Designing a minibinder against an acylphosphatase

The target is an acylphosphatase from Methanolobus, and the binder is an 84-residue minibinder.

Target sequence: MQDVNTNAEAHASATILVSGRVQGVYFRKFTVDNATELGLTGFAKNLPDGRVEVVAEGKRADIEKLLGLLGEGPSHAAVKDLDVNWSSYSGKFTDFRIHR

Starting binder sequence: SAEELLAIFTEEEYRKFPRLIRLLRRVYRILRRRVKDPEDVRNFFEDAVQGARNQVRQGYSEEEIMEIVKLDLEEFLKIEEKAQ

Predicted structure:
């Protein structure tokens, strides 16, 4: 299903749930800066359960680059897991920002 | 305000983690003095408070949480000063 639409230049959407010590370690800003550099739109939001929710839209290849960066995290983060759910590009975001 | 964001902690947590609460208040004052954009102040402080609360719930010691807060602030201030 998603594999047949994995063209690197195709536009896609991903909802990524990041687990670990990822709040209070500059993770949202790290995400916004890297995603913006990659030309992606969407947001990063701290969830009440301690995870960070990242929604990223743009070229599939660029979202995959972001996933690599999120897996490393900023220097004081301890990322334990990335739960990635791919979906169709919506086009509803105009920039990449911190969501409150 | 700092106190609005700090209200995320319960009364019991305030009593158990008094040094952490004092540190977070000091962090806010430092941010207000040294960071030009109020949006950046609020985004950083909100993240720090939410992270600290989560770390309390995950069983980190007060000392561990305070160290994370201090390191995070130091890194942020380096970035802010470089951008000026």

Structures and binding effects alike are computed here, the effects being read from the modelled complexes; nothing has been measured.

1. The starting design is the first template. Its Arg42, on binder helix 4, lies beside the target's Arg100. What happens when a negative side chain replaces this positive one, in R42E?
Prediction: the substitution is predicted to strengthen binding, and Glu42 is carried forward. Arg42 packs against target Arg100 despite their like charges, whereas Glu42 makes only slight contact with it. Relief of the repulsion between two positive charges is a likely reason.

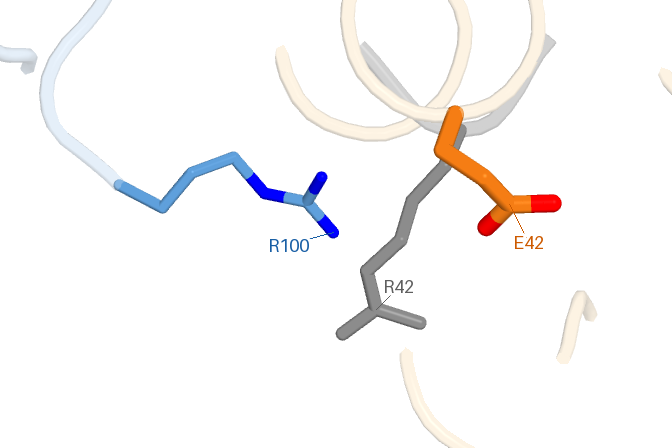
R42E in close-up, with the old binder side chain in gray, the new one in orange and target residue Arg100 in blue. Only one of the repeated predictions is pictured each time, with dashes for its possible hydrogen bonds; some don't hold up in repeat predictions, and the text doesn't count them.

2. Binder Ile68, on helix 5, packs against the target's Arg21. Does a larger, aromatic side chain suit this place, as in I68F?
Prediction: negative, so the template keeps Ile68. Phe68 still packs on target Arg21, and binder Glu75 gains a hydrogen bond to target Ser75. However, binder Tyr60 no longer packs on Arg21, nor binder Ile79 on target Tyr26. Losing those two neighboring contacts may outweigh the gain.

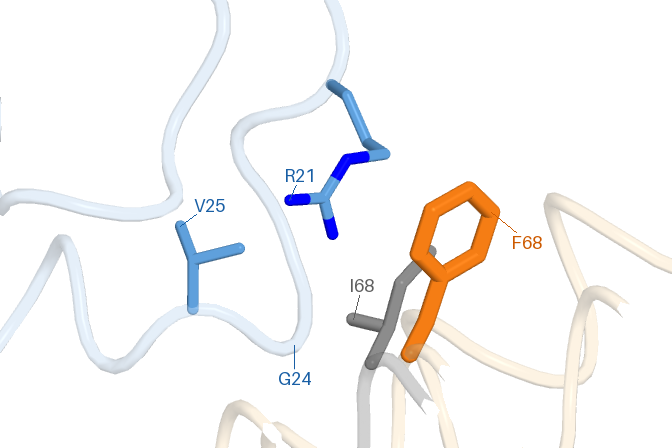
I68F in close-up, with target residues Arg21, Gly24 and Val25.

3. Further along helix 5, binder Ile79 packs on the target's Tyr26. Can an acidic side chain take over from this greasy one, in I79D?
Prediction: essentially no change, and the template stays as it is. Asp79 packs on target Tyr26 and adds a hydrogen bond to it, but comes near target Asp33, which has the same charge. Around it, binder Gln55, Tyr60 and Glu75 gain contacts with the target, while binder Asp47 loses its packing on target Gly24 and its hydrogen bonds to the backbone of Val25 and Tyr26. These gains and losses may roughly cancel.

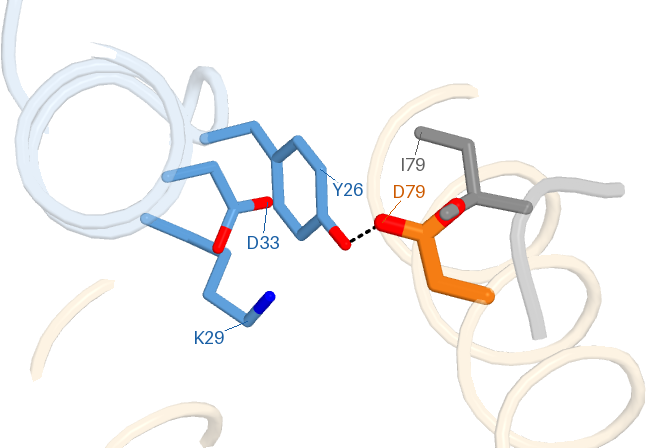
I79D in close-up, with target residues Tyr26, Lys29 and Asp33.

4. Two positions change together in N43D/F76Q. Binder Asn43, on helix 4, hydrogen-bonds to target Arg100, and binder Phe76, on helix 5, packs on target Tyr26. What does the pair do?
Prediction: the effect is positive, and both substitutions enter the template. Asp43 keeps its backbone hydrogen bond to target Arg28 and its packing on target Ile98, and now forms a salt bridge with target Arg100. Binder Glu39 also gains a salt bridge and a backbone hydrogen bond to Arg100. Gln76 has little contact with Tyr26. The added negative charge facing Arg100 may help, but the two substitutions are not tested apart.

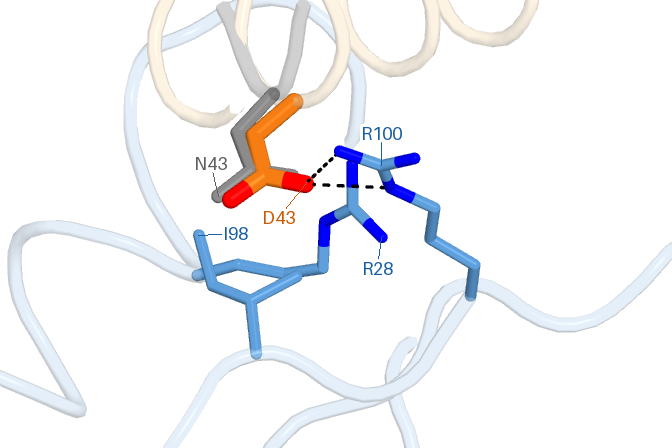
The N43D part of N43D/F76Q in close-up, with target residues Arg28, Ile98 and Arg100.

5. Binder Leu71, on helix 5, packs on the target's His76. Is a tyrosine, which is larger and carries a hydroxyl, a good exchange in L71Y?
Prediction: this variant is predicted to weaken binding, and Leu71 remains. Tyr71 still packs on target His76 and even gains a hydrogen bond to target Ser75. The contacts therefore do not explain the result.

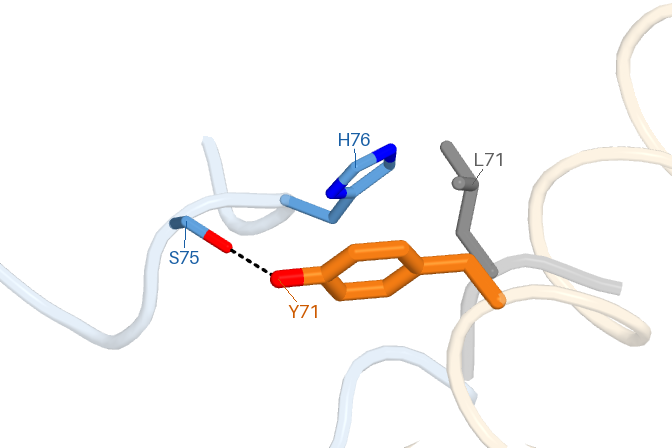
L71Y in close-up, with target residues Ser75 and His76.

6. In D43Q/Y60Q, two glutamines arrive at once. Binder Asp43 makes the salt bridge to target Arg100, and binder Tyr60, in a loop, packs on target Arg21. Can neutral, polar side chains serve at both places?
Prediction: strongly negative, and the template is unchanged. The model no longer settles on a reliable placement of the binder, so there are no new contacts to interpret. Glutamine has no charge with which to pair with Arg100, which may contribute, though the share of each substitution is unknown.

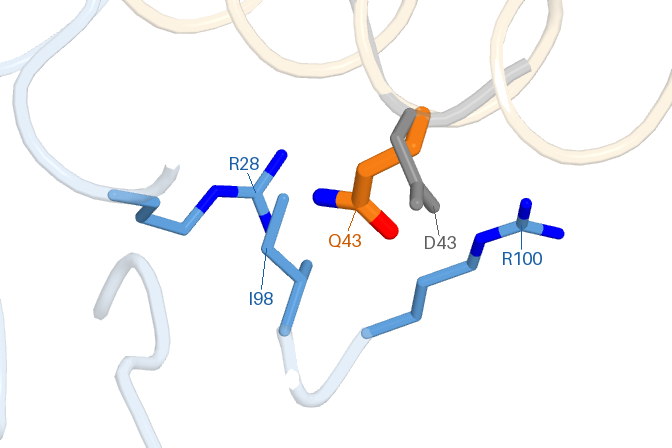
The D43Q part of D43Q/Y60Q, laid onto the earlier design's pose, with target residues Arg28, Ile98 and Arg100.

7. Binder Ala48, on helix 4, lies near the target's Gly24 and touches it only lightly. Is there space for a long, flexible side chain here, in A48M?
Prediction: a large loss of predicted binding, so Ala48 stays. The modelled complex loses its well-defined arrangement. Methionine is much bulkier than alanine, and probably does not fit so close to the target.

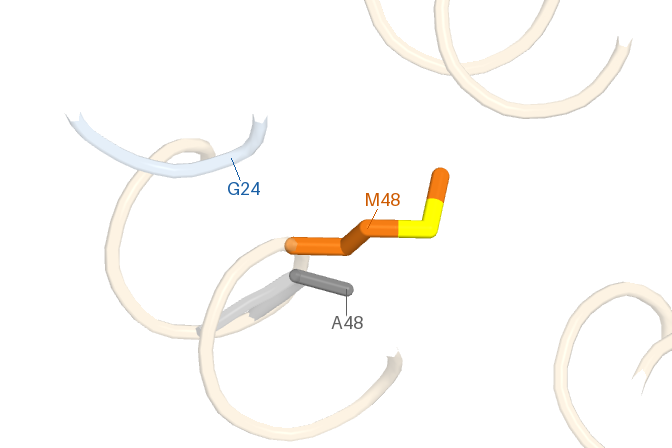
A48M in close-up, with target residue Gly24.

8. The next variant, D47R/R53K, alters helix 4 twice. Binder Asp47 hydrogen-bonds to target Asn46 and to the backbone of target Gly24, while binder Arg53 lightly touches target Pro48. What follows from reversing the charge at 47 and shortening the side chain at 53?
Prediction: binding is predicted to weaken greatly, and neither substitution is kept. No dependable pose remains. Arginine cannot reproduce the contacts of the acidic Asp47, a plausible cause, but R53K is not tested by itself.

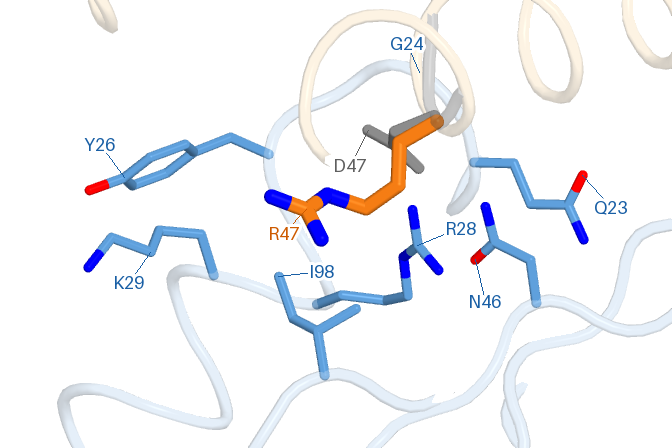
The D47R part of D47R/R53K, laid onto the earlier design's pose, with target residues Gln23, Gly24, Tyr26, Arg28, Lys29, Asn46 and Ile98.

9. Back on helix 5, binder Ile68 now has only light contact with target Arg21, Gly24 and Val25. Does it matter if the side chain becomes slightly smaller, in I68V?
Prediction: the effect is negative, and Ile68 is retained. Val68 touches the same three target residues just as lightly, so the listed contacts give no reason for the drop.

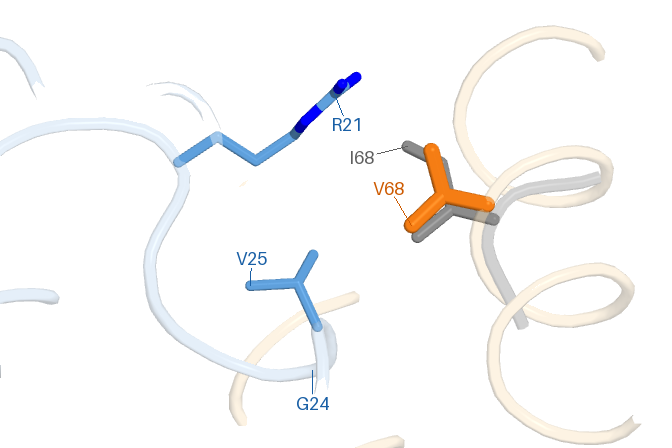
I68V in close-up, with target residues Arg21, Gly24 and Val25.

10. Binder Asp72, on helix 5, packs on the target's Val25. How does a small, uncharged side chain with both a hydroxyl and a methyl group compare, in D72T?
Prediction: D72T is predicted to strengthen binding and joins the template. Thr72 hydrogen-bonds to the backbone of target Gly24 and packs on target Val25, Tyr26 and His76. Binder Phe44 now packs on target Tyr26 and Lys29, and binder Gln76 on Tyr26, though binder Ile79 lets go of Tyr26. Threonine's mix of polar and nonpolar groups probably suits this mixed surface.

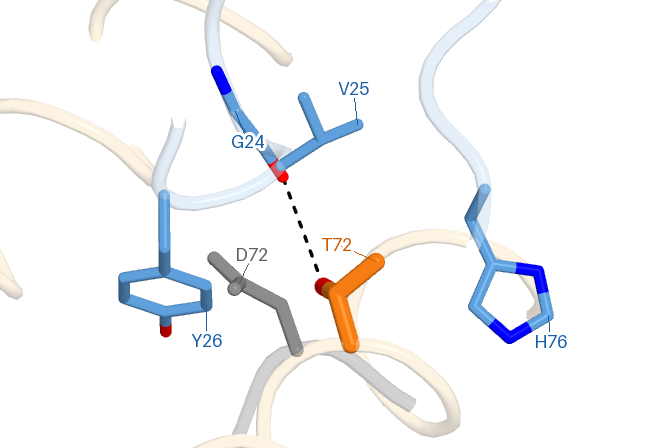
D72T in close-up, with target residues Gly24, Val25, Tyr26 and His76.

11. Binder Gln50, on helix 4, hydrogen-bonds to the target's Asn46. Can a shorter polar side chain do the same work, in Q50S?
Prediction: the outcome is negative, and the template keeps Gln50. Ser50 holds the hydrogen bond to target Asn46 and adds one to target Gln23. The only listed loss is the packing of binder Glu46 on target Arg100, which may play a part but hardly accounts for the result.

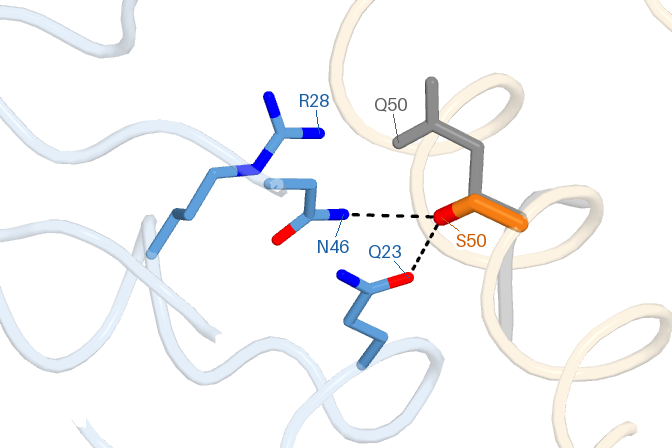
Q50S in close-up, with target residues Gln23, Arg28 and Asn46.

12. F44M/D47Y changes two helix 4 residues. Binder Phe44 packs on target Tyr26 and Lys29. Binder Asp47 forms a salt bridge with target Arg28 and hydrogen-bonds to target Asn46 and to the backbone of target Gly24, Val25 and Tyr26. What if one becomes flexible and the other aromatic?
Prediction: a strongly negative effect, with both substitutions set aside. The binder's position on the target becomes uncertain in the model. Tyrosine lacks the negative charge that pairs with Arg28, a possible cause, but this variant cannot separate position 47 from position 44.

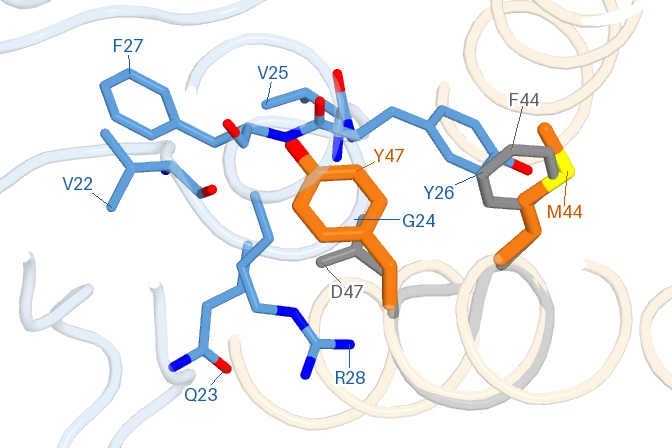
F44M/D47Y, laid onto the earlier design's pose, with target residues Val22, Gln23, Gly24, Val25, Tyr26, Phe27 and Arg28.

13. In G51T/Q76W, both side chains grow. Binder Gly51, on helix 4, just reaches target Gln23 and Gly24, and binder Gln76, on helix 5, packs on target Tyr26. Is there room for the extra bulk?
Prediction: the variant is predicted to weaken binding severely, so Gly51 and Gln76 both stay. Again the model gives no trustworthy pose. Crowding is a reasonable guess, but which substitution causes it cannot be told.

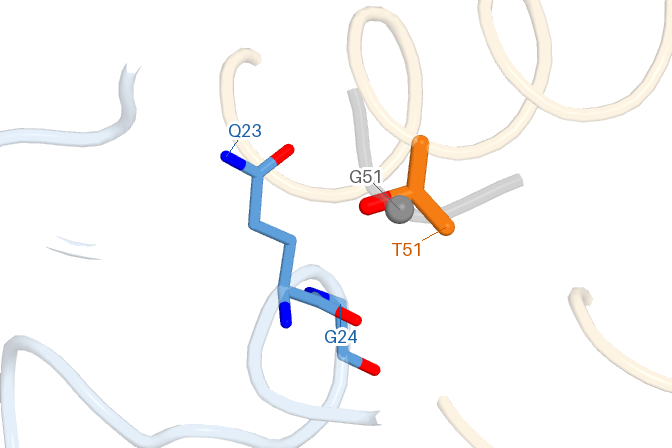
The G51T part of G51T/Q76W in close-up, with target residues Gln23 and Gly24.

14. I68F returns, now in a template that also carries Asp43, Gln76 and Thr72. Binder Ile68 only grazes target Arg21 here. Does phenylalanine behave as it did before?
Prediction: this time the effect is positive, and Phe68 is carried forward. It packs on target Arg21, Val25 and His76, and binder Asp47 gains packing on target Tyr26, while binder Thr72 gives up its packing on Val25. The larger nonpolar side chain probably covers more of the target in this setting, so the value of a substitution can depend on its neighbors.

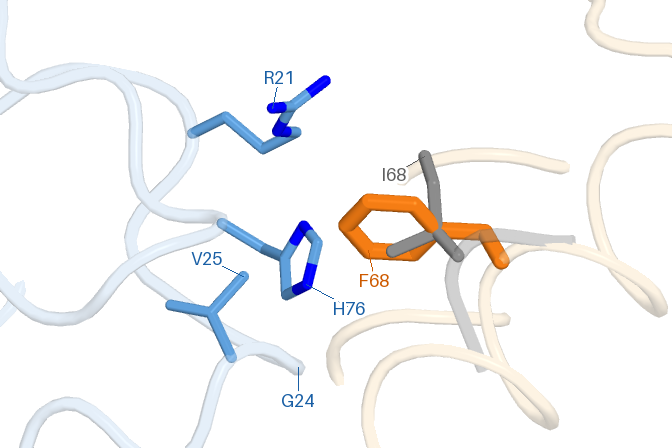
I68F in the later template, in close-up, with target residues Arg21, Gly24, Val25 and His76.

15. D47Y now comes alone, with binder Phe44 left in place. Asp47 still has its salt bridge to target Arg28 and its hydrogen bonds to target Asn46 and the Gly24–Tyr26 backbone. Can tyrosine replace it?
Prediction: a large drop in predicted binding, and Asp47 remains. The model cannot place this variant with confidence. The substitution at 47 is therefore enough to cause a severe predicted loss without any change at 44. Loss of the negative charge beside Arg28 is a likely contributor.

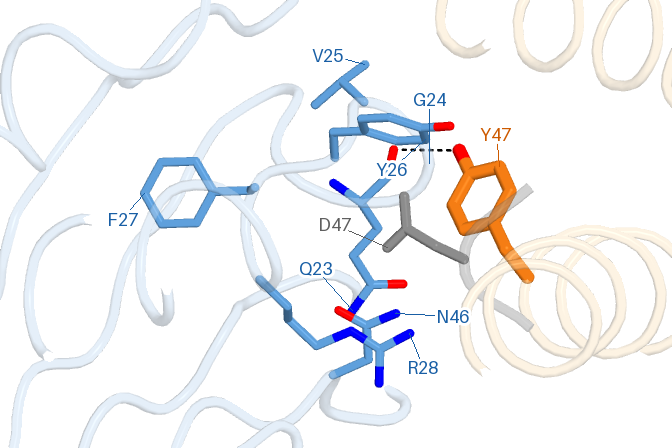
D47Y in close-up, with target residues Gln23, Gly24, Val25, Tyr26, Phe27, Arg28 and Asn46.

16. Binder Leu73, on helix 5, makes slight contact with the target's Tyr26. What does proline do at this point in the helix, in L73P?
Prediction: strongly negative, and Leu73 is kept. Pro73 touches Tyr26 as lightly as before. Binder Asn54 loses its hydrogen bond to target Gln23 and binder Thr72 its packing on target His76, while binder Phe68 and Glu75 gain contacts with target Gly24 and Ser75. Since proline tends to disrupt helices, the harm may lie more in the binder's own fold than in this contact.

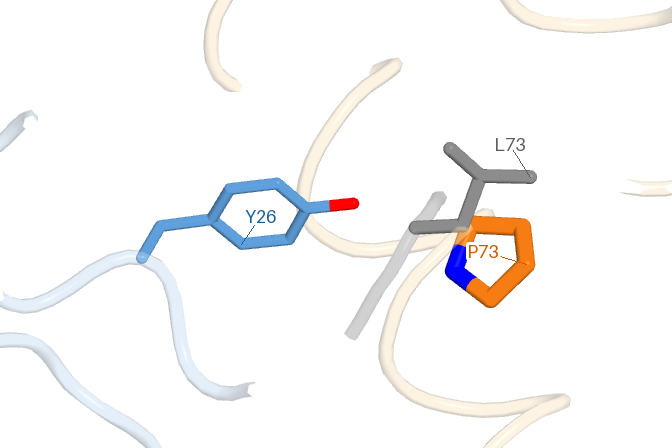
L73P in close-up, with target residue Tyr26.

17. E42R puts back the arginine of the starting design, next to target Arg100. In the present template, does the original residue do as well as Glu42?
Prediction: binding is predicted to weaken by a large margin, and Glu42 stays. Arg42 packs on target Arg100 again, with like charges close together. Binder Glu39 loses its backbone hydrogen bond to Arg100, Phe44 its packing on target Lys29, and Asp47 its packing on target Tyr26. Several new contacts elsewhere do not make up for this. Charge repulsion is again the likely reason.

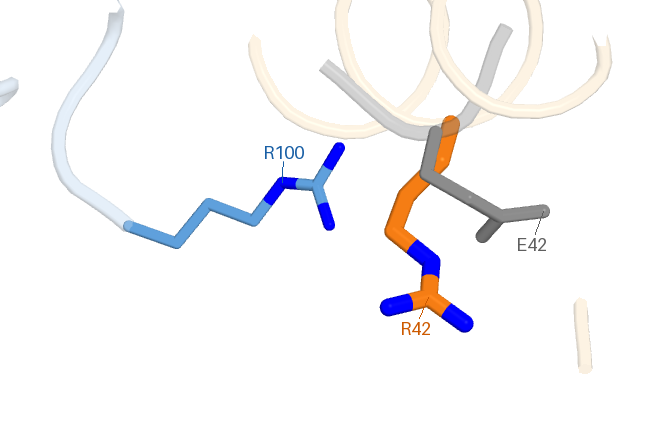
E42R in close-up, with target residue Arg100.

18. Binder Phe68 packs on target Arg21, Val25 and His76. Is its aromatic ring needed, or does a branched, nonpolar side chain do equally well, in F68L?
Prediction: no meaningful difference, so the template keeps Phe68. Leu68 still packs on target Arg21 and His76 but not Val25, which binder Thr72 now packs on instead. Binder Asp47 loses its packing on target Tyr26. A sizeable nonpolar side chain may be what counts here, rather than aromaticity.

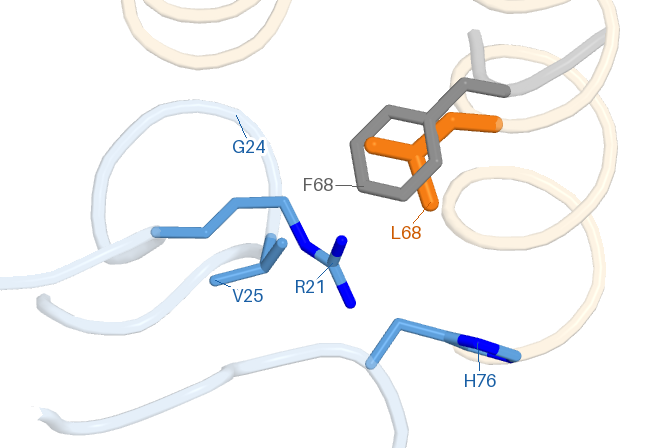
F68L in close-up, with target residues Arg21, Gly24, Val25 and His76.

The best design overall is the template that carries R42E, N43D, F76Q, D72T and I68F. It is predicted to bind far better than the starting design, with a confidently modelled interface.

Final binder sequence: SAEELLAIFTEEEYRKFPRLIRLLRRVYRILRRRVKDPEDVEDFFEDAVQGARNQVRQGYSEEEIMEFVKLTLEEQLKIEEKAQ

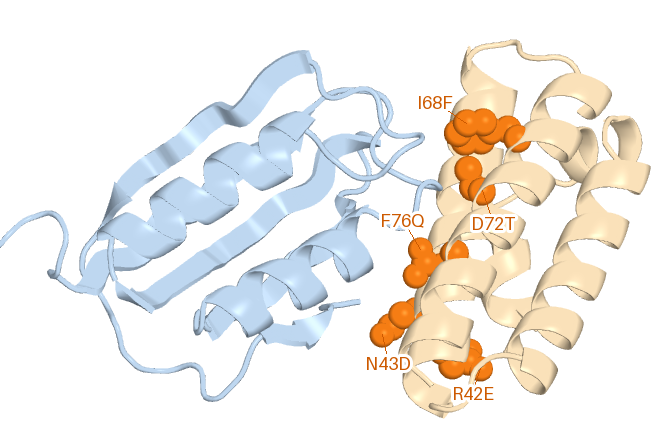
The whole final complex, with the target in pale blue, the binder in pale orange and the side chains that differ from the start shown as orange spheres.

What this target wants from a binder

The predictions favor acidic side chains on helix 4, facing the target's Arg28 and Arg100. Asp47 is the clearest case: tyrosine alone is predicted to be very harmful there, and arginine fares no better in a paired variant. Glu42 is favored over arginine in both templates where the two are compared. Asp43 also looks useful through its salt bridge to Arg100, although it is only ever tested alongside another substitution. Glu39 and Glu46 contact the same arginines but are never varied.

Close to target Gly24, the predictions favor keeping helix 4 slim, with alanine at 48. Glycine at 51 may matter for the same reason, but it is changed only together with position 76. Gln50 is preferred to serine.

On helix 5, the final template favors a sizeable nonpolar residue at 68, with phenylalanine and leucine about equal; phenylalanine does worse than isoleucine in an earlier template. Threonine suits 72 better than aspartate, and leucine suits 71 better than tyrosine. Position 79 seems tolerant, at least of aspartate in an early template.

What the predictions advise against is positive charge at 42, loss of the acid at 47, added bulk at 48 and proline at 73 within helix 5. The roles of positions 44, 53, 60 and 76 remain open, because each changes only in company.